Engineer: How does a small protein grip a site that combines an exposed strand edge, which needs hydrogen-bond partners, with a greasy patch bordered by charges? The target is a bacterial plasmid stabilization system protein.

Its sequence is: MHDYVRSENPKAANRILDEIVAAAELLGKHPRLGRTGRVAGTRELVISGTPFLLMYRIKGEAVQILAVLHAKRSWPTLF

The starting minibinder, 89 residues long, is: MSERELKKLAKKLEKEVEKLKKEFEKKGVRGIEYRVEAEDGRIKVVIRKKGKKKKYRYEIEPPDPVQGEILALVAAVLVRRALAAMMNQ

The two are predicted to dock like this:
């Protein structure tokens, strides 16, 4: 059991988390699966069945996960 | 994220990984070794079973503490999956 914040609906939060994790694993196998990102030097993978996407970077053979963002909202300029 | 914030997050993640290690040791997985490091805006997690060449490596680079909490949770779930895979070795 981890100390992270959970939603008031644990089943819904767990399902979204599972989909994010599955997307992250998929990127490990297929790093170029996501599209070229809005932020230079990044890529984005839409997380199926959610309004979220993974923002990530390919660095050598590693995939560095940067953020889970809402696909339709404005993003912070601090990227 | 400040370096201080990143190190705090890495410490929380390390505590969760230690709990997972103990859980899987009770299930019979022996020789679990891990490392959680925070450096240069990144948290790196490496986990392996002693005597096996396969290493499970996860990296996150959260831009702020809210994303940090989300990505650390993702990393913890990935660690759990790696430990579950070790049970089948």
């Amino acid at each position: 059991m981890h100390d992270y914040v959970r939603s008031e609906n644990p089943k819904a939060a767990n399902r979204i988390l599972d989909e994010i994790v599955a997307a992250a694993e998929l990127l490990g196998k297929h790093p170029r699966l996501g599209r070229t990102g809005r932020v230079a030097g990044t890529r984005e993978l839409v997380i199926s069945g959610t309004p979220f996407l993974l923002m990530y970077r390919i660095k050598g053979e590693a995939v560095q996960i940067l953020a889970v963002l809402h696909a339709k909202r404005s993003w912070p300029t601090l990227f | 994220m400040s370096e201080r914030e990143l190190k705090k997050l890495a410490k929380k993640l390390e505590k969760e990984v230690e709990k997972l290690k103990k859980e899987f040791e009770k299930k019979g997985v022996r020789g679990i070794e891990y490392r959680v490091e925070a450096e240069d805006g990144r948290i790196k997690v490496v986990i392996r079973k002693k005597g096996k060449k396969k290493k499970y490596r996860y990296e996150i680079e959260p831009p702020d503490p809210v994303q940090g909490e989300i990505l650390a949770l993702v990393a913890a779930v990935l660690v759990r999956r790696a430990l579950a895979a070790m049970m089948n070795q």

Analyst: Every structure and binding change here is a computed prediction, with nothing measured in a lab. The binder's third strand and the following loop pair with the backbone of target Ile65. Its second helix lies across that target strand and the target helix bearing Leu17, Val21 and Glu25. Each variant is compared with the reference, the best design so far.

Engineer: Is changing binder isoleucine 60 to tyrosine and glutamine 67 to valine an upgrade?

Analyst: No, a large predicted downgrade, with no reliable binding mode. Ile60 only grazes target Ile65, but Gln67 rests against target Ala67 and Val68 and hydrogen-bonds to the latter's backbone. Valine's side chain cannot make that bond, which may matter, though either replacement could be responsible.

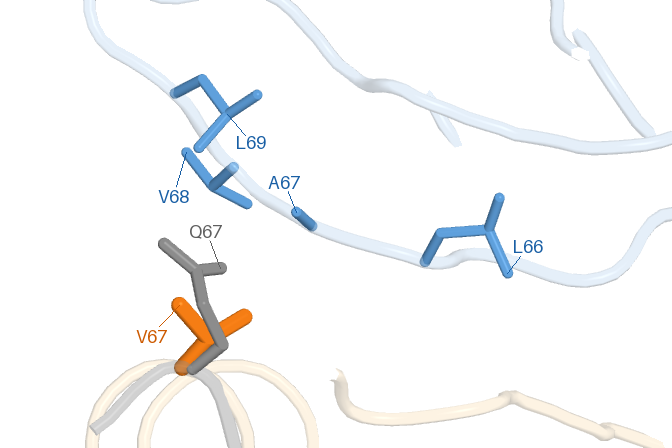
Glutamine 67 to valine, overlaid on the earlier pose near target Ala67 and Val68, with the old side chain gray, the new one orange and target residues blue. Here and below, any dashes link polar atoms that lie close in one sampled model; the text follows the consensus of the predictions, so the two can differ.

Engineer: True or false: valine 74 to isoleucine with alanine 76 to leucine changes binding very little.

Analyst: False; predicted binding deteriorates, and the binder's placement becomes uncertain. In the reference, Val74 sits against target Ile20 and Val21, while Ala76 has no lasting target contact. Both replacements enlarge side chains on the second helix, so crowding is possible at either.

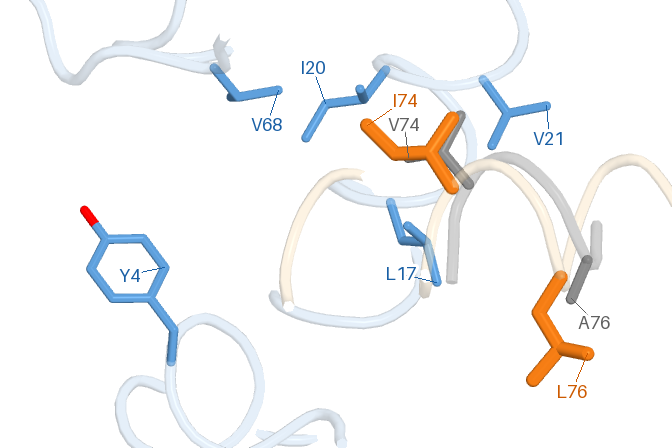
Valine 74 to isoleucine and alanine 76 to leucine, with target Leu17, Ile20 and Val21.

Engineer: Give me a verdict on glutamate 59 to phenylalanine with leucine 78 to phenylalanine.

Analyst: Decline, and a steep predicted one, leaving no dependable arrangement. Binder Glu59 hydrogen-bonds to target Gln64, and Leu78 lies against target Val21 and Glu25. One ring removes a polar partner and the other may fit poorly between the helices, but their effects cannot be separated.

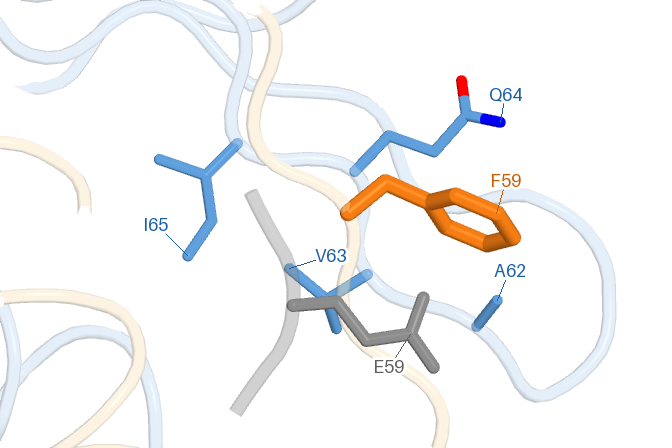
Glutamate 59 to phenylalanine, beside target Val63, Gln64 and Ile65.

Engineer: True or false: glutamine 67 to phenylalanine with leucine 73 to histidine would cost some binding.

Analyst: True, much of the predicted binding is lost, and no clear placement emerges. Phenylalanine cannot supply the hydrogen bond to target Val68, and histidine puts a polar ring where Leu73 meets target His2 and Leu17. Either might hurt.

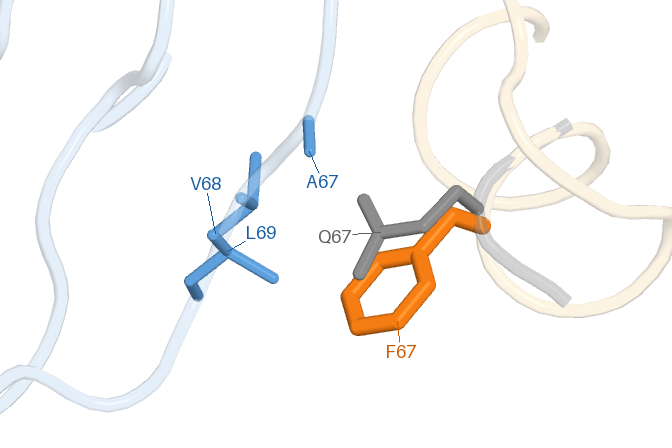
Glutamine 67 to phenylalanine, overlaid on the earlier pose beside target Ala67, Val68 and Leu69.

Engineer: Does the binder do better with leucine 13 to histidine?

Analyst: Yes, far better in the prediction, and this becomes the reference. Neither side chain, on the first helix, keeps contact with the target, so local contacts don't explain it. The binder shifts: its Arg57 meets target Ala62, and its Arg57 and Glu59 form backbone hydrogen bonds with target Val63. Meanwhile Leu73 leaves target Leu17, and Val74 leaves target Ile20 and Val21.

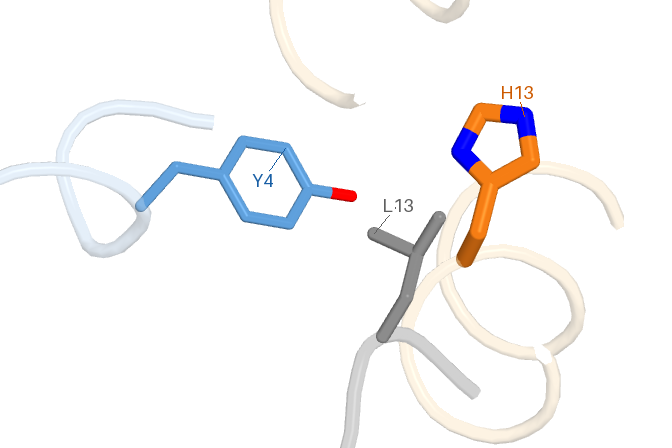
Leucine 13 to histidine, with target Tyr4.

Engineer: Is arginine 42 to valine with glutamate 61 to lysine an upgrade?

Analyst: Yes, a predicted upgrade, and both carry forward. Arg42, on the binder's second strand, sits near target Arg57; valine removes that like charge and just brushes target Gln64. Yet Lys61 brings its own positive charge near target Arg57, lying against it and Leu66 while keeping the backbone bond to Ile65, so charge alone is an incomplete explanation.

The binder also shifts again, giving up the new contacts at target Ala62 and Val63. Its Pro63, Val74 and Val77 now meet target Phe79, Ile20 and Leu17, respectively.

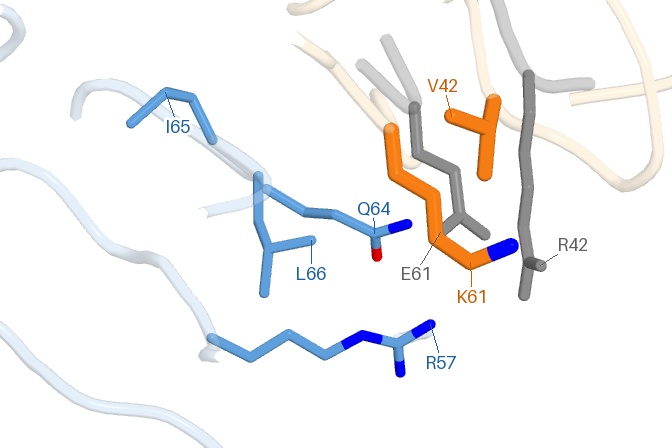
Glutamate 61 to lysine and arginine 42 to valine, with target Arg57, Gln64 and Leu66.

Engineer: True or false: isoleucine 70 to serine with leucine 71 to tryptophan makes little difference.

Analyst: False; modelled binding deteriorates sharply, with no trustworthy complex. Binder Ile70 covers target Tyr4 and Val68, and Leu71 nestles against target Ile65, Leu66 and Ala67. Serine probably offers too little nonpolar surface, while tryptophan may be too bulky.

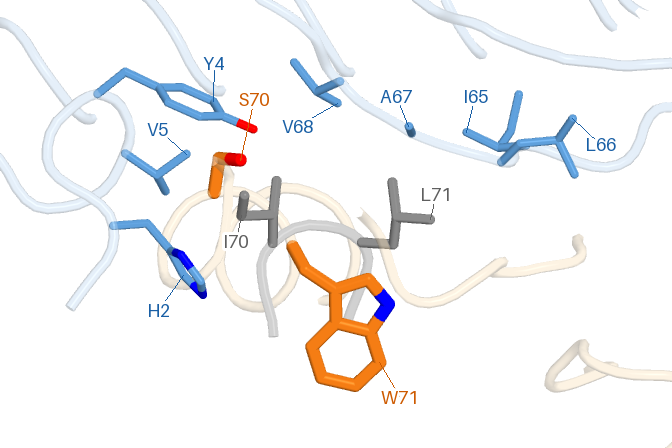
Isoleucine 70 to serine and leucine 71 to tryptophan, overlaid on the earlier pose near target Tyr4, Ile65 and Val68.

Engineer: What follows from leucine 71 to serine with arginine 81 to proline?

Analyst: Decline. The predicted loss is large and the placement unresolved. Serine gives up leucine's hydrophobic bulk against the target strand. Proline removes Arg81's salt bridge to target Glu25 and its reach to Val21, and may also distort the binder's helix.

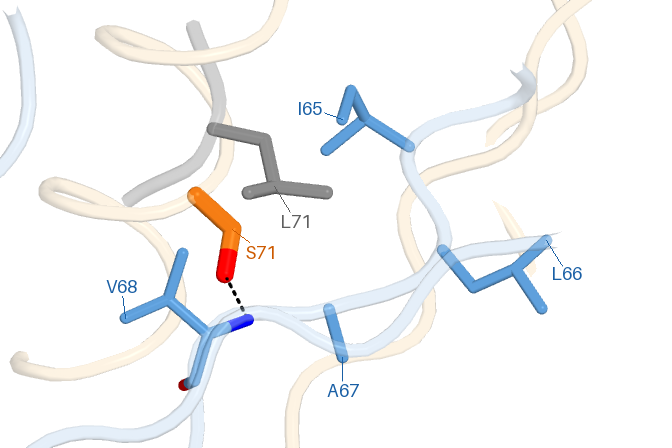
Leucine 71 to serine, facing target Ile65, Leu66 and Ala67.

Engineer: True or false: valine 42 to asparagine would cost some binding.

Analyst: True, predicted binding falls. Asparagine forms a hydrogen bond with target Gln64, which valine hardly reaches, but binder Lys61 stops resting against target Arg57. The new bond may not repay that loss and the cost of shedding water from polar groups.

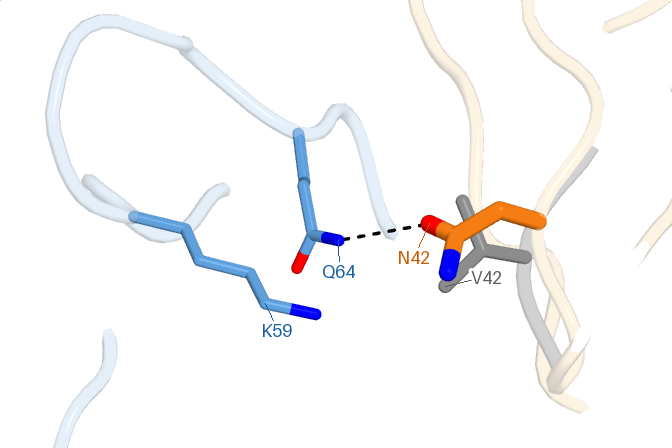
Valine 42 to asparagine, near target Lys59 and Gln64.

Engineer: Is binding better with proline 63 to lysine and leucine 71 to glutamate?

Analyst: No, it is predicted to be far worse, without a credible bound position. Pro63, in the binder's loop, leans on target Phe79. Losing that could contribute, and glutamate would put a charge against the nonpolar stretch that Leu71 covers, which is usually costly.

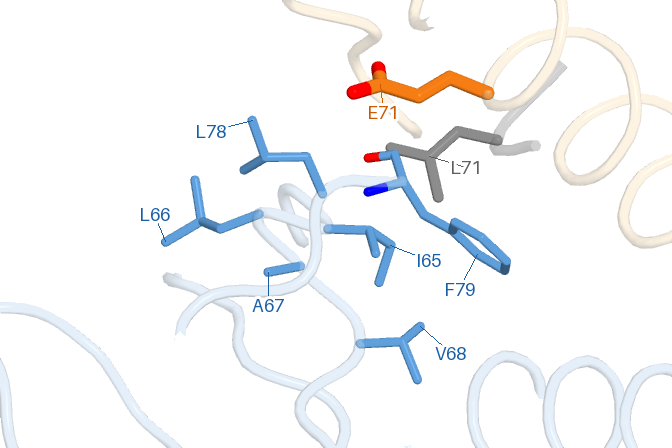
Leucine 71 to glutamate, with target Ile65, Leu66, Ala67 and Phe79.

Engineer: Is isoleucine 70 to threonine with leucine 78 to alanine an upgrade?

Analyst: No, a severe predicted downgrade, with the docking left in doubt. Both replacements trim hydrophobic side chains, one facing target Tyr4 and Val68, the other target Val21 and Glu25. Together they plausibly loosen the helix toward both ends.

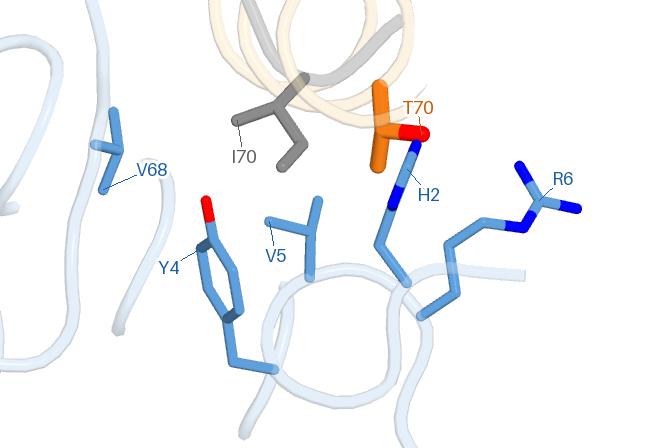
Isoleucine 70 to threonine, overlaid on the earlier pose near target Tyr4 and Val68.

Engineer: True or false: glutamate 59 to glutamine with valine 77 to glycine changes binding very little.

Analyst: False; predicted binding improves, and both join the reference. Gln59 keeps glutamate's contacts with target Gln64 and Ile65. Val77 lies against target Leu17 and Val21, whereas glycine only skims Val21. However, binder Leu73, Leu78 and Arg81 gain contacts with target Leu17, Ala24 and Ala22, respectively. Less bulk may let the helices settle closer, though neither replacement is tested alone.

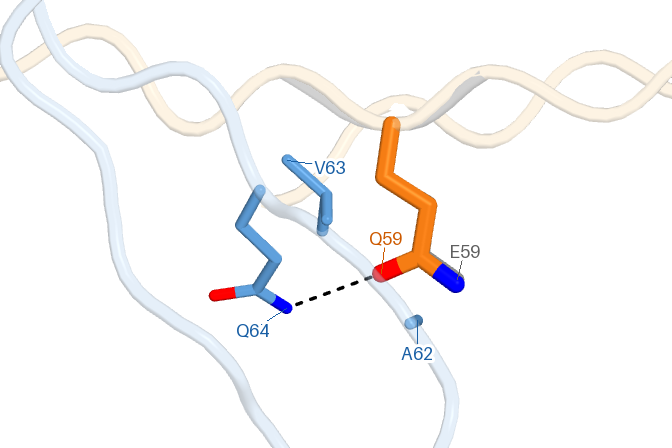
Glutamate 59 to glutamine, beside target Ala62, Val63 and Gln64.

Engineer: What is your a verdict on isoleucine 60 to arginine?

Analyst: Decline, by a wide predicted margin. Isoleucine lightly touches target Ile65, and arginine is just as marginal against target Arg57 and Leu66. But the binder moves, Gln59 loses its backbone bond to target Ile65, and Lys61 leaves target Arg57. Another positive charge here may upset the strand pairing.

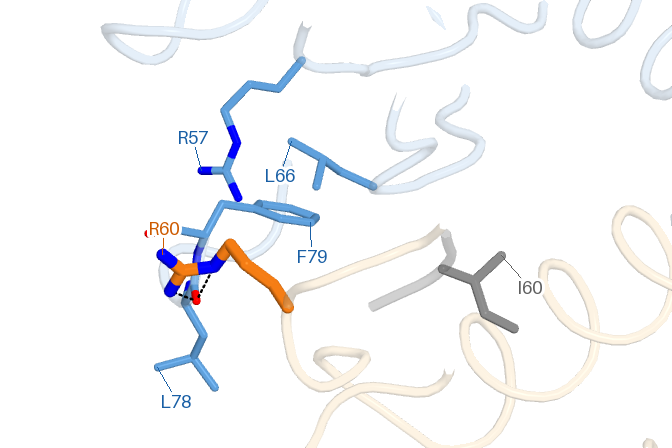
Isoleucine 60 to arginine, with the old binder overlaid on the new pose near target Arg57 and Leu66.

Engineer: True or false: glutamine 59 to glutamate with valine 74 to isoleucine would cost some binding.

Analyst: False; predicted binding is retained at about the same level, and the reference stays. Glu59 makes the same contacts as glutamine, while Ile74 meets target Ile20 but not Val21. This hints that Gly77 matters more in the earlier gain, and Leu76 in the earlier loss involving Ile74, although the backgrounds differ and effects could cancel.

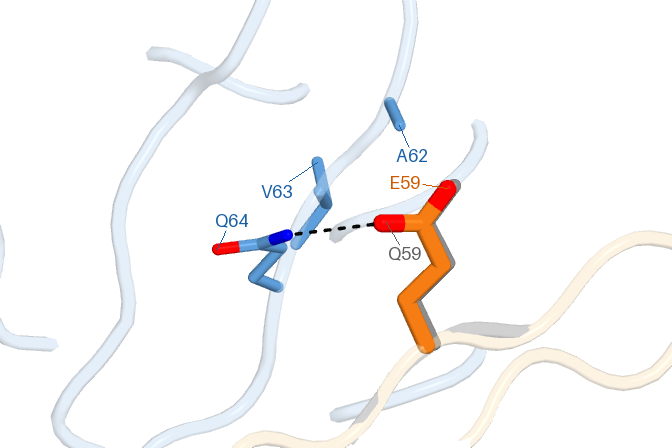
Glutamine 59 to glutamate, beside target Ala62, Val63 and Gln64.

Engineer: Does it bind better with histidine 13 to leucine and proline 63 to lysine?

Analyst: No, about the same by prediction, so neither is kept. Lys63 trades proline's contact with target Phe79 for a glancing one with Leu66, and binder Val74 leaves target Ile20 and Val21. Tolerance of lysine here points toward Glu71 as the trouble in their earlier pairing. The contacts don't explain why His13 now seems dispensable.

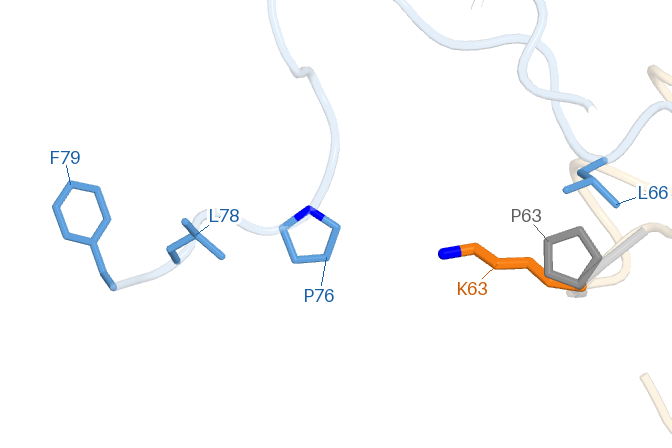
Proline 63 to lysine, near target Leu66 and Phe79.

Engineer: Is lysine 61 to methionine with glutamine 67 to tryptophan an upgrade?

Analyst: No, a major predicted downgrade, with no convincing complex. Methionine could plausibly mimic lysine's packing against target Arg57 and Leu66, while tryptophan seems unlikely to reproduce glutamine's bond to the target Val68 backbone. Still, neither effect is isolated.

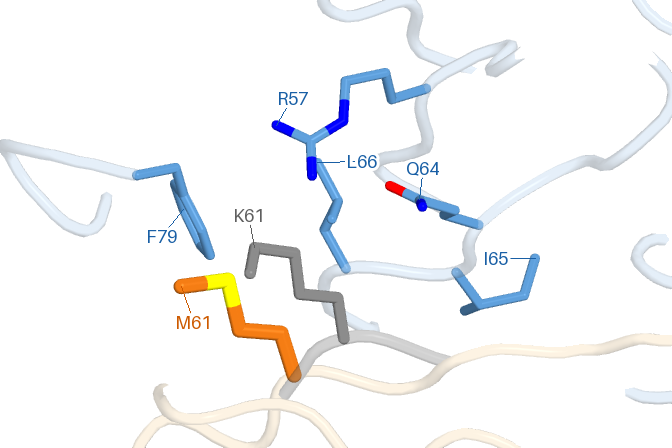
Lysine 61 to methionine, with target Arg57, Ile65 and Leu66.

Engineer: Which design comes out best overall?

Analyst: The one carrying leucine 13 to histidine, arginine 42 to valine, glutamate 59 to glutamine, glutamate 61 to lysine and valine 77 to glycine. It is predicted to bind far better than the start, with a confidently modelled interface.

Its sequence is: MSERELKKLAKKHEKEVEKLKKEFEKKGVRGIEYRVEAEDGVIKVVIRKKGKKKKYRYQIKPPDPVQGEILALVAAGLVRRALAAMMNQ

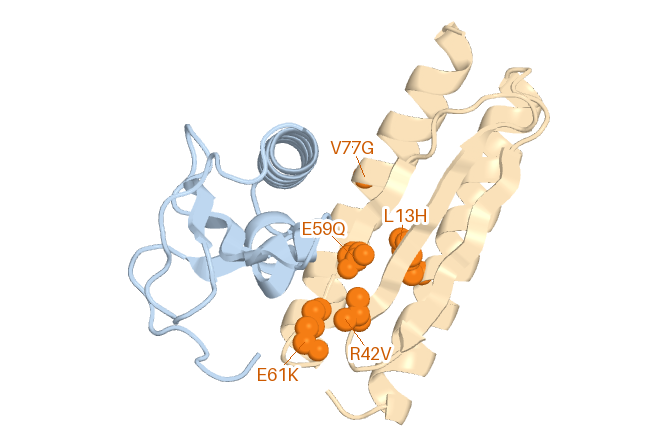
The whole final complex, with the target pale blue, the binder pale orange and side chains that differ from the start as orange spheres.

Engineer: What does this target want from a binder?

Analyst: The predictions favor backbone pairing from binder positions 59 and 61 to target Ile65, with glutamine or glutamate at 59 to meet target Gln64. Along the helix, they favor Gln67 bonding to the target backbone, medium-sized aliphatic side chains at 70, 71, 73, 74 and 78, and Arg81 opposite target Glu25. Glycine fits at 77, as does Val42 together with Lys61. His13 helps in one setting, for unclear reasons.

They disfavor arginine at 60 and asparagine in place of Val42. Judging from paired replacements, and so less certainly, they also argue against valine or aromatic rings at 67, polar side chains at 70 or 71, much more or less bulk at 71 or 78, and proline at 81.